The target was a cold-shock protein from Bacteriovoracales.

Target sequence: MFTGQVKFLDLEKGFGFIRPDEDMDDLFFHKSACEDGVPYDGDRVIFKISKRPKGLSAIHVKILTEDKE

Starting minibinder sequence: NNHPFSPEISIVETILKILNAIYATIIKSLYDLHGLKEQAKAEGADPKIVRRIRAVIDILAESYDVLAKIVFILEEIEEELESQ

A model of the two together, with the target as the first chain:
Amino acid sequence: MFTGQVKFLDLEKGFGFIRPDEDMDDLFFHKSACEDGVPYDGDRVIFKISKRPKGLSAIHVKILTEDKE
Amino acid sequence: NNHPFSPEISIVETILKILNAIYATIIKSLYDLHGLKEQAKAEGADPKIVRRIRAVIDILAESYDVLAKIVFILEEIEEELESQ
Repeated sequence: MFTGQVKFLDLEKGFGFIRPDEDMDDLFFHKSACEDGVPYDGDRVIFKISKRPKGLSAIHVKILTEDKE
Repeated sequence: NNHPFSPEISIVETILKILNAIYATIIKSLYDLHGLKEQAKAEGADPKIVRRIRAVIDILAESYDVLAKIVFILEEIEEELESQ
């Protein structure tokens, strides 16, 4: 499992990029890979990395929510 | 021509290699075009230029979706051929 921050989401086109907390390149994700709704720009997320012939992408993307205070 | 090195499987694999490279290029283009769009907005570019950049993004995103379906079907075909 990896954590990061959504760099941007193009909601109309259904794609975006996550900046991982690890020192690695930004990762593509499709909105269909989101499990608990679609994150906003700047939201923190937890995700897995899918390695496919087409490249790396984020899958099983979940918004990291804090307990309400 | 059902040899152990079936030419049908080789053709499918060659097509998949090309399509996956195009797919990766589309993804990189989407990233770069988003950056260009945001830079153009920040610099106060003519709104027509910003809209045209968005139009290219839209078309590439649609192409991404179509290509993903093609790759999925070709992968299924390859699996069927390998099971024969």

All structures and binding outcomes below were computed rather than measured.

## Variant 1: Glu62→Asp and Asp65→Leu

Modelling of Glu62→Asp with Asp65→Leu, both in binder helix 2, indicated greatly improved binding over the starting design. Glu62 had made no steady contact, whereas the shorter Asp62 formed a salt bridge with target Lys13. Asp65 had only grazed target His30, and Leu65 had no consistent partner. The salt bridge offered a plausible explanation, although the two effects were not separated. This variant became the parent, the design on which further substitutions were made.

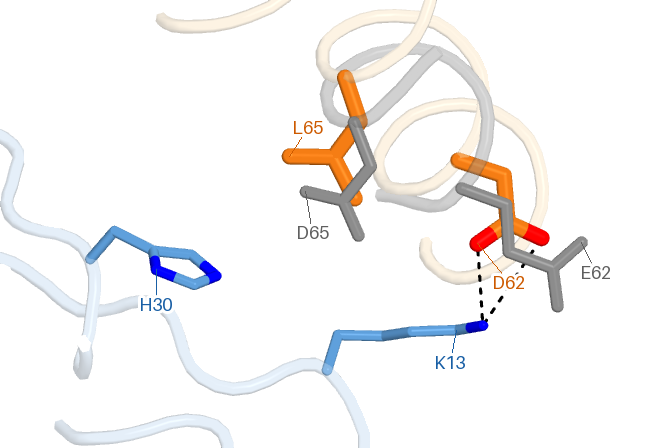
Glu62→Asp and Asp65→Leu near target Lys13 and His30, with old side chains gray, new ones orange and target residues blue. Dashes in these pictures mark polar contacts in a single prediction; the text counts only contacts that most of the models share.

## Variant 2: Leu30→Phe

Predicted affinity after Leu30→Phe, in helix 1, stood far below that of the parent. Leu30 had rested against Phe15 on a target strand, and the variant could not be placed reliably on the target. Aromatic rings often pair well, but here the larger, more rigid side chain probably lacked room.

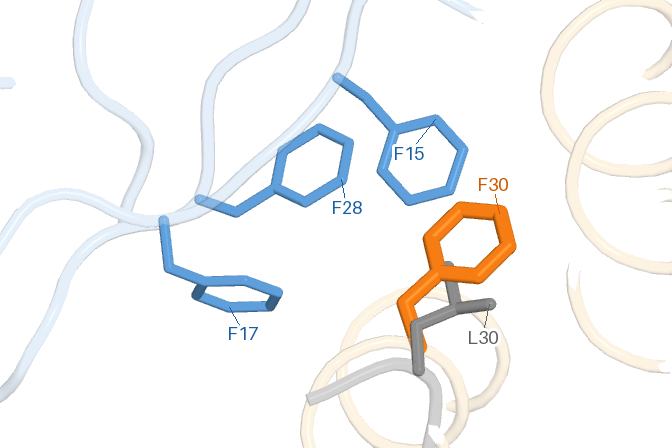
Leu30→Phe with target Phe15, Phe17 and Phe28.

## Variant 3: Tyr31→Arg and Ala61→Asp

Comparing the Tyr31→Arg, Ala61→Asp variant with the parent gave the parent a large advantage in predicted binding. Tyr31, in helix 1, had hydrogen-bonded to target Lys7 and Asp26 and lain against Phe17. Ala61, in helix 2, had fitted against target Lys13 and Phe15. No dependable complex emerged for the variant. Both substitutions put charge beside an aromatic surface, and either could have caused the loss.

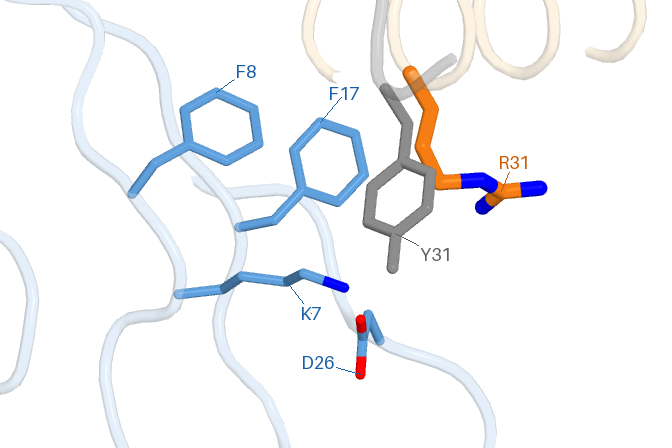
Tyr31→Arg, laid onto the parent's pose, with target Lys7, Phe8, Phe17 and Asp26.

## Variant 4: Tyr23→Trp

The Tyr23→Trp variant was assessed against the parent, and its predicted binding was judged about equivalent. Either ring at this helix 1 position leaned on Lys54 in a target loop. Binder Ala24 gained contact with that lysine as Asn20 lost it, and binder Leu65 met target His30. The rearrangement brought no evident net benefit, so the parent was retained.

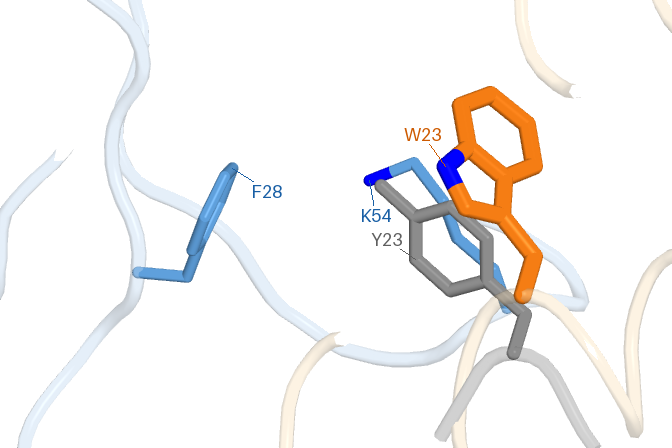
Tyr23→Trp with target Phe28 and Lys54.

## Variant 5: Asp58→Trp

With Asp58→Trp in helix 2, the complex was predicted to form much less readily. Asp58 had lain against target Lys13, close to the like charge of target Glu12. Removing that repulsion might have seemed helpful, but the variant had no well-defined binding position. Tryptophan was possibly too bulky for this loop, or the lost attraction to Lys13 may have mattered.

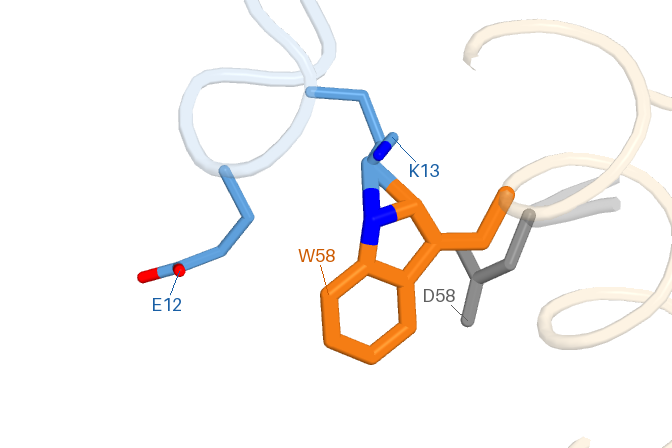
Asp58→Trp with target Glu12 and Lys13.

## Variant 6: Asp62→Gln

For the Asp62→Gln variant, binding was expected to be far weaker than the parent's. The substitution removed the carboxylate that paired with target Lys13, and the modelled complex became uncertain. Glutamine can form hydrogen bonds but is longer and neutral. Since glutamate had also made no steady contact here, both charge and short reach appeared to matter.

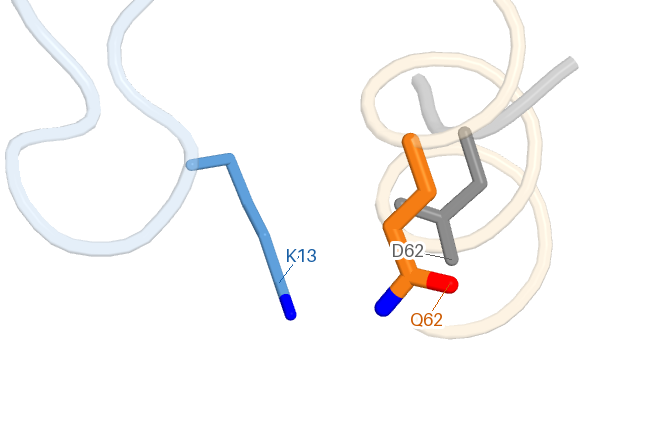
Asp62→Gln with target Lys13.

## Variant 7: Ile27→Met and Asp58→Tyr

Modelling of Ile27→Met with Asp58→Tyr indicated severely impaired binding. Ile27, in helix 1, had touched both Phe17 and Phe28 of the target, while Asp58 had adjoined target Lys13. The variant gave no trustworthy arrangement to inspect. A flexible methionine may have fitted the rings poorly, or tyrosine may have crowded the loop, but the effects could not be separated.

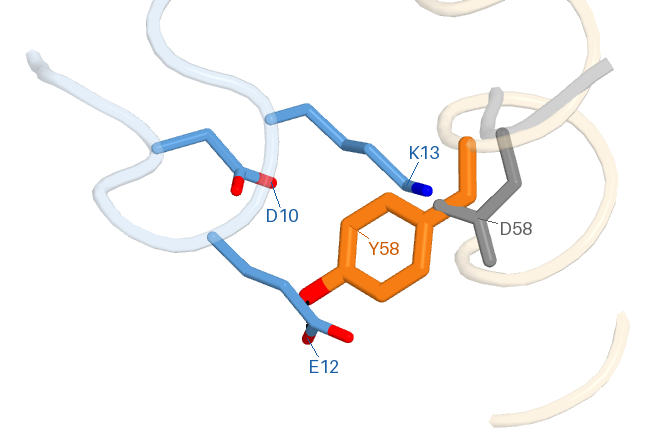
Asp58→Tyr with target Asp10, Glu12 and Lys13.

## Variant 8: Ile27→Leu

Computed affinity after Ile27→Leu fell far below that of the parent. Leu27 kept the contact with target Phe28 but lost the one with Phe17. Leucine and isoleucine have the same size and similar hydrophobicity, differing in where they branch. The result therefore suggested that isoleucine's shape let it reach both rings.

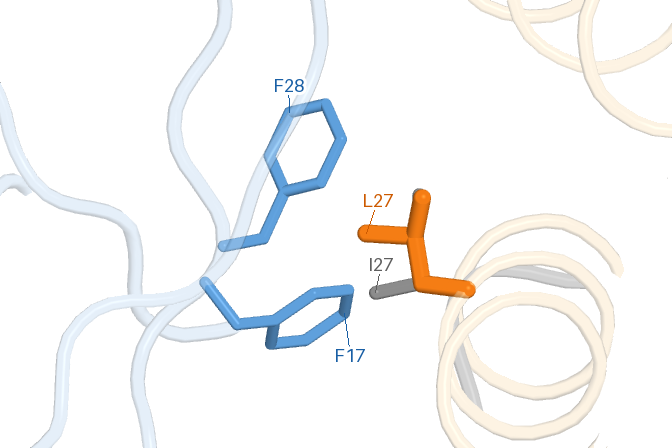
Ile27→Leu with target Phe17 and Phe28.

## Variant 9: Tyr23→Leu

Between Tyr23→Leu and the parent, the advantage in predicted binding went to the variant. Leu23 still lay against target Lys54, and binder Ala24, Ile27 and Tyr64 now met that lysine too, although Asn20 no longer did. The smaller side chain may have let the lysine's hydrocarbon stem settle between the helices. This variant became the parent.

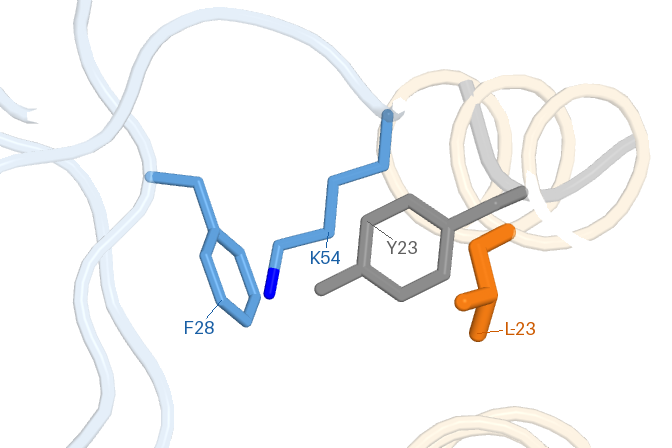
Tyr23→Leu with target Phe28 and Lys54.

## Variant 10: Ala68→Asp

The Ala68→Asp variant was assessed next, and its predicted binding was judged better than the parent's. Ala68, in helix 2, had no steady partner, whereas Asp68 formed a salt bridge with target Lys54. Binder Arg54 also gained a salt bridge with target Glu12, while Ile27 lost touch with Lys54. Pairing the lysine's charged tip probably complemented the packing along its stem. The substitution was carried forward.

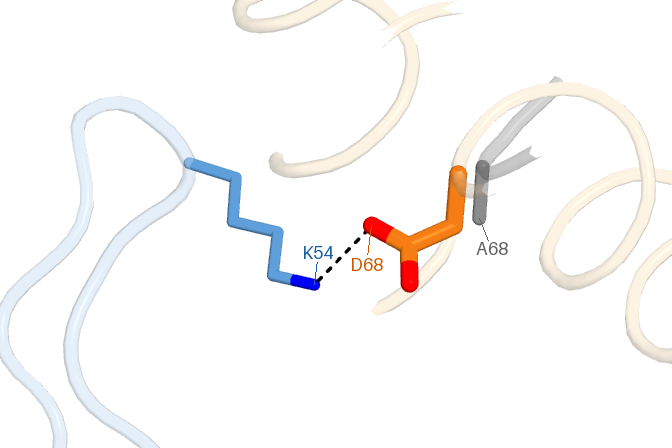
Ala68→Asp with target Lys54.

## Variant 11: Tyr64→Gln

After Tyr64→Gln, in helix 2, the complex was predicted to form about as readily as before. Tyr64 had touched target Phe28 and Lys54 and hydrogen-bonded to the latter. Gln64 kept only the Phe28 contact, which suggested that the tyrosine's interactions with the lysine were dispensable in this background. The parent kept Tyr64.

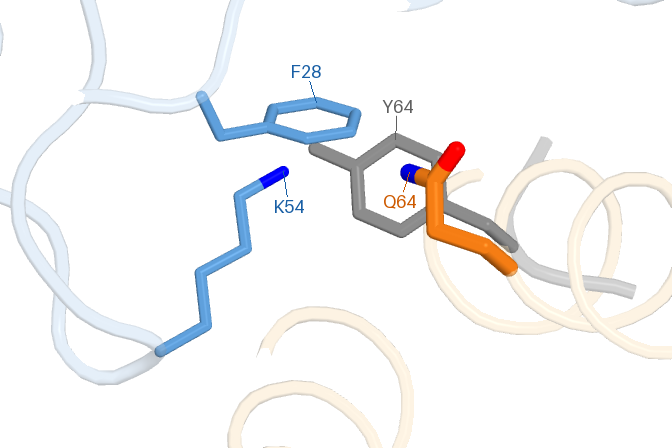
Tyr64→Gln with target Phe28 and Lys54.

## Variant 12: Leu23→Pro

The Leu23→Pro variant was expected to bind more weakly than the parent. Pro23 still touched target Lys54, but binder Ala24 and Tyr64 no longer packed against it. Proline lacks the backbone hydrogen that a helix uses for hydrogen bonding, so it may have distorted helix 1 around the lysine.

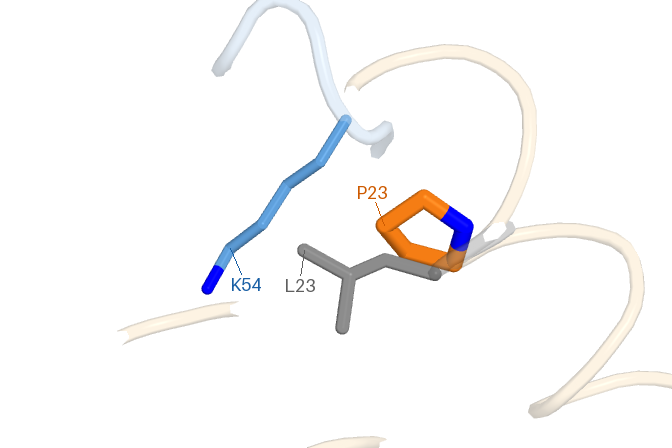
Leu23→Pro with target Lys54.

## Variant 13: Arg54→Gln

Modelling of Arg54→Gln, in binder helix 2, indicated essentially unaltered binding. Salt bridges with target Asp10 and Glu12 gave way to a hydrogen bond with Asp10, and binder Asp58 now lay near that residue's like charge. The contacts suggested a loss and so did not explain the tie. Arg54 was retained.

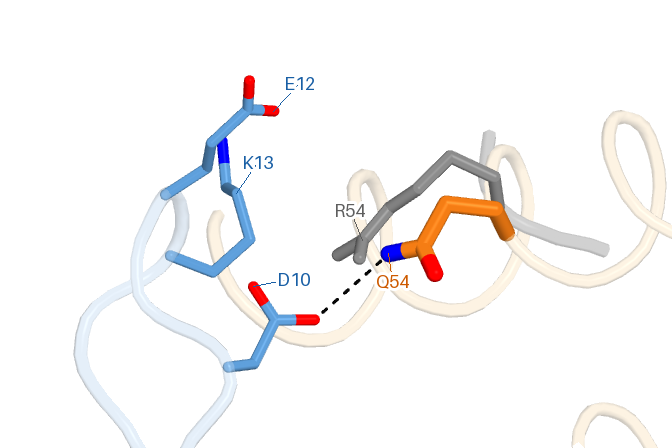
Arg54→Gln with target Asp10, Glu12 and Lys13.

## Variant 14: Asn20→Tyr and Asp62→Gln

Predicted affinity after Asn20→Tyr and Asp62→Gln stood far below the parent's. Asn20, in helix 1, had rested on target Pro53, and Asp62 had paired with target Lys13. The variant's placement was too uncertain to assign new contacts. Asp62→Gln alone had already produced a large loss, so Tyr20 evidently failed to rescue it, but its own effect remained unknown.

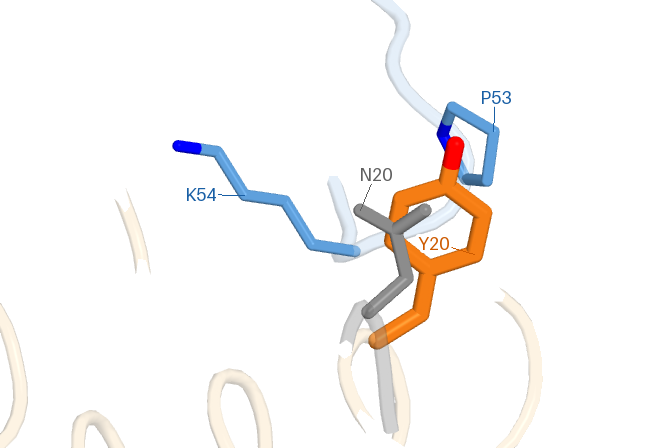
Asn20→Tyr with target Pro53 and Lys54.

## Variant 15: Gly35→Ala and Lys69→Ser

Setting the Gly35→Ala, Lys69→Ser variant against the parent gave roughly a tie in predicted binding. Neither position 35 in helix 1 nor position 69 in helix 2 engaged the target steadily, before or after substitution, which probably explained the indifference. Neither change was kept.

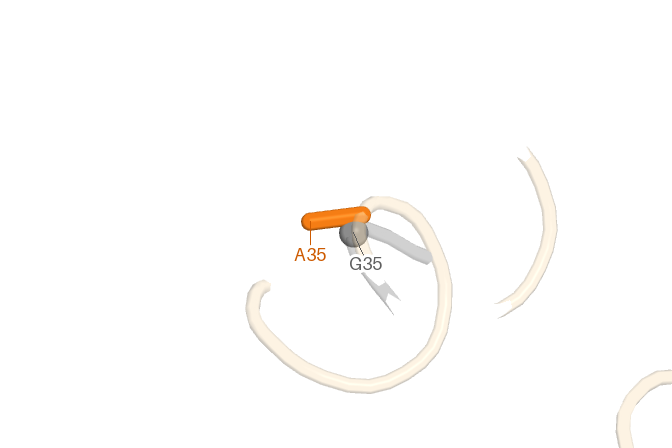
Gly35→Ala, with no target residue near enough to be drawn.

## Variant 16: Asp68→Pro

When the Asp68→Pro variant was assessed against the parent, its predicted binding was judged worse. The salt bridge with target Lys54 was replaced by a glancing contact. Binder Ala24 also lost Lys54, and binder Glu75 lost its salt bridge with target Arg52. Both the missing charge and a disturbance of helix 2 could have contributed.

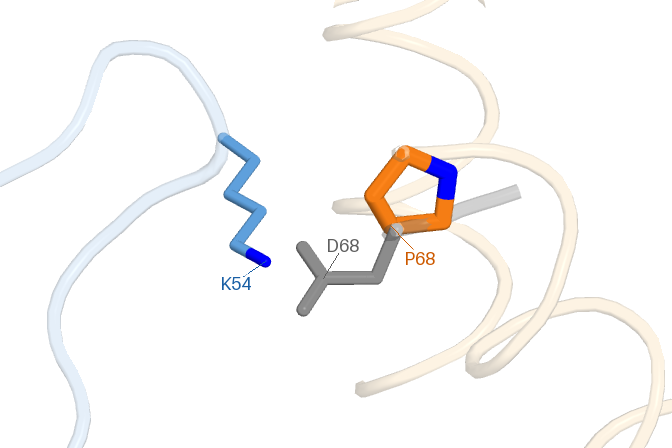
Asp68→Pro with target Lys54.

## Variant 17: Leu30→Ile and Tyr64→Lys

With Leu30→Ile and Tyr64→Lys, the complex was predicted to form far less readily. Leu30 had covered target Phe15, and Tyr64 had met target Phe28 and Lys54, but no convincing binding geometry was found for the variant. Altered branching may have spoiled the fit at position 30, or Lys64 may have repelled target Lys54. Neither substitution was tested alone.

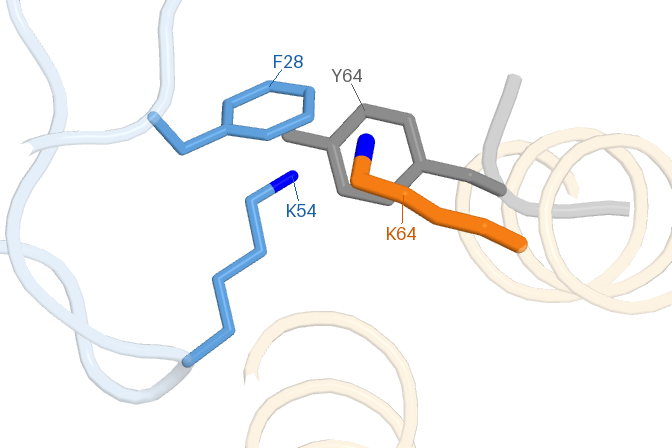
Tyr64→Lys with target Phe28 and Lys54.

## Variant 18: Leu23→Tyr

For the Leu23→Tyr reversion, binding was expected to be on par with the parent's. Tyr23 maintained contact with target Lys54, while binder Ala24 and Tyr64 lost theirs, including the Tyr64 hydrogen bond. Leucine had been favored before Asp68 was introduced, so that residue's salt bridge perhaps made the surrounding packing less important. Leu23 was retained.

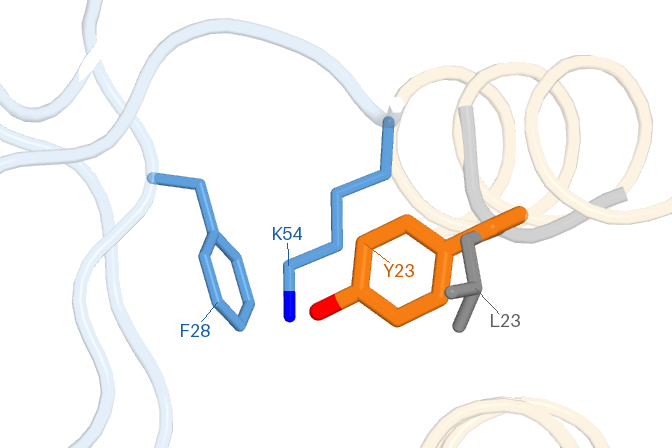
Leu23→Tyr with target Phe28 and Lys54.

## The final design and the target's preferences

The best design was variant 10, which carried Tyr23→Leu, Glu62→Asp, Asp65→Leu and Ala68→Asp. It was predicted to bind far better than the starting design, and its interface was modelled with confidence.

Final sequence: NNHPFSPEISIVETILKILNAILATIIKSLYDLHGLKEQAKAEGADPKIVRRIRAVIDILADSYLVLDKIVFILEEIEEELESQ

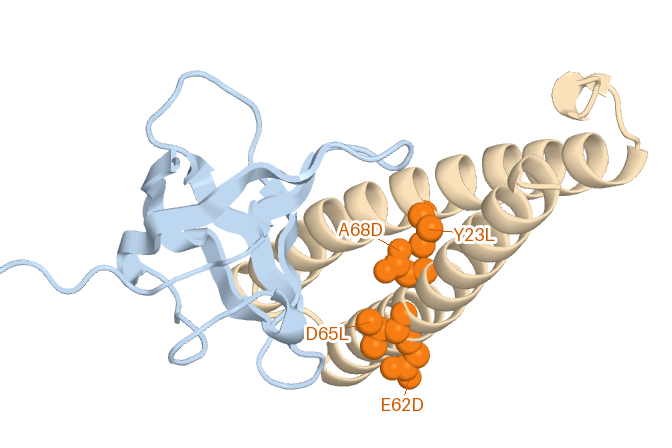
The final complex, with the target pale blue, the binder pale orange and side chains differing from the start as orange spheres.

The predictions favored closely fitted side chains over the target's aromatic strands: binder Ile27 across Phe17 and Phe28, and Leu30, Ile57 and the small Ala61 against Phe15. Binder Tyr31 combined packing on Phe17 with hydrogen bonds to target Lys7 and Asp26. Of these positions, only 27 and 30 were tested individually, and each rejected another hydrophobic residue.

Around this core, the predictions favored short acidic side chains facing the target's loop lysines, with Asp62 for Lys13 and Asp68 for Lys54. Leucine suited binder position 23, although tyrosine did about as well once Asp68 was present, and binder positions 54 and 64 each tolerated glutamine.

The changes to avoid, according to the predictions, were leucine at binder position 27, phenylalanine at 30, tryptophan at 58, glutamine at 62, and proline at 23 or 68. New charges beside the aromatic surface, at 31, 61 or 64, also looked unfavorable, though that evidence came only from paired substitutions.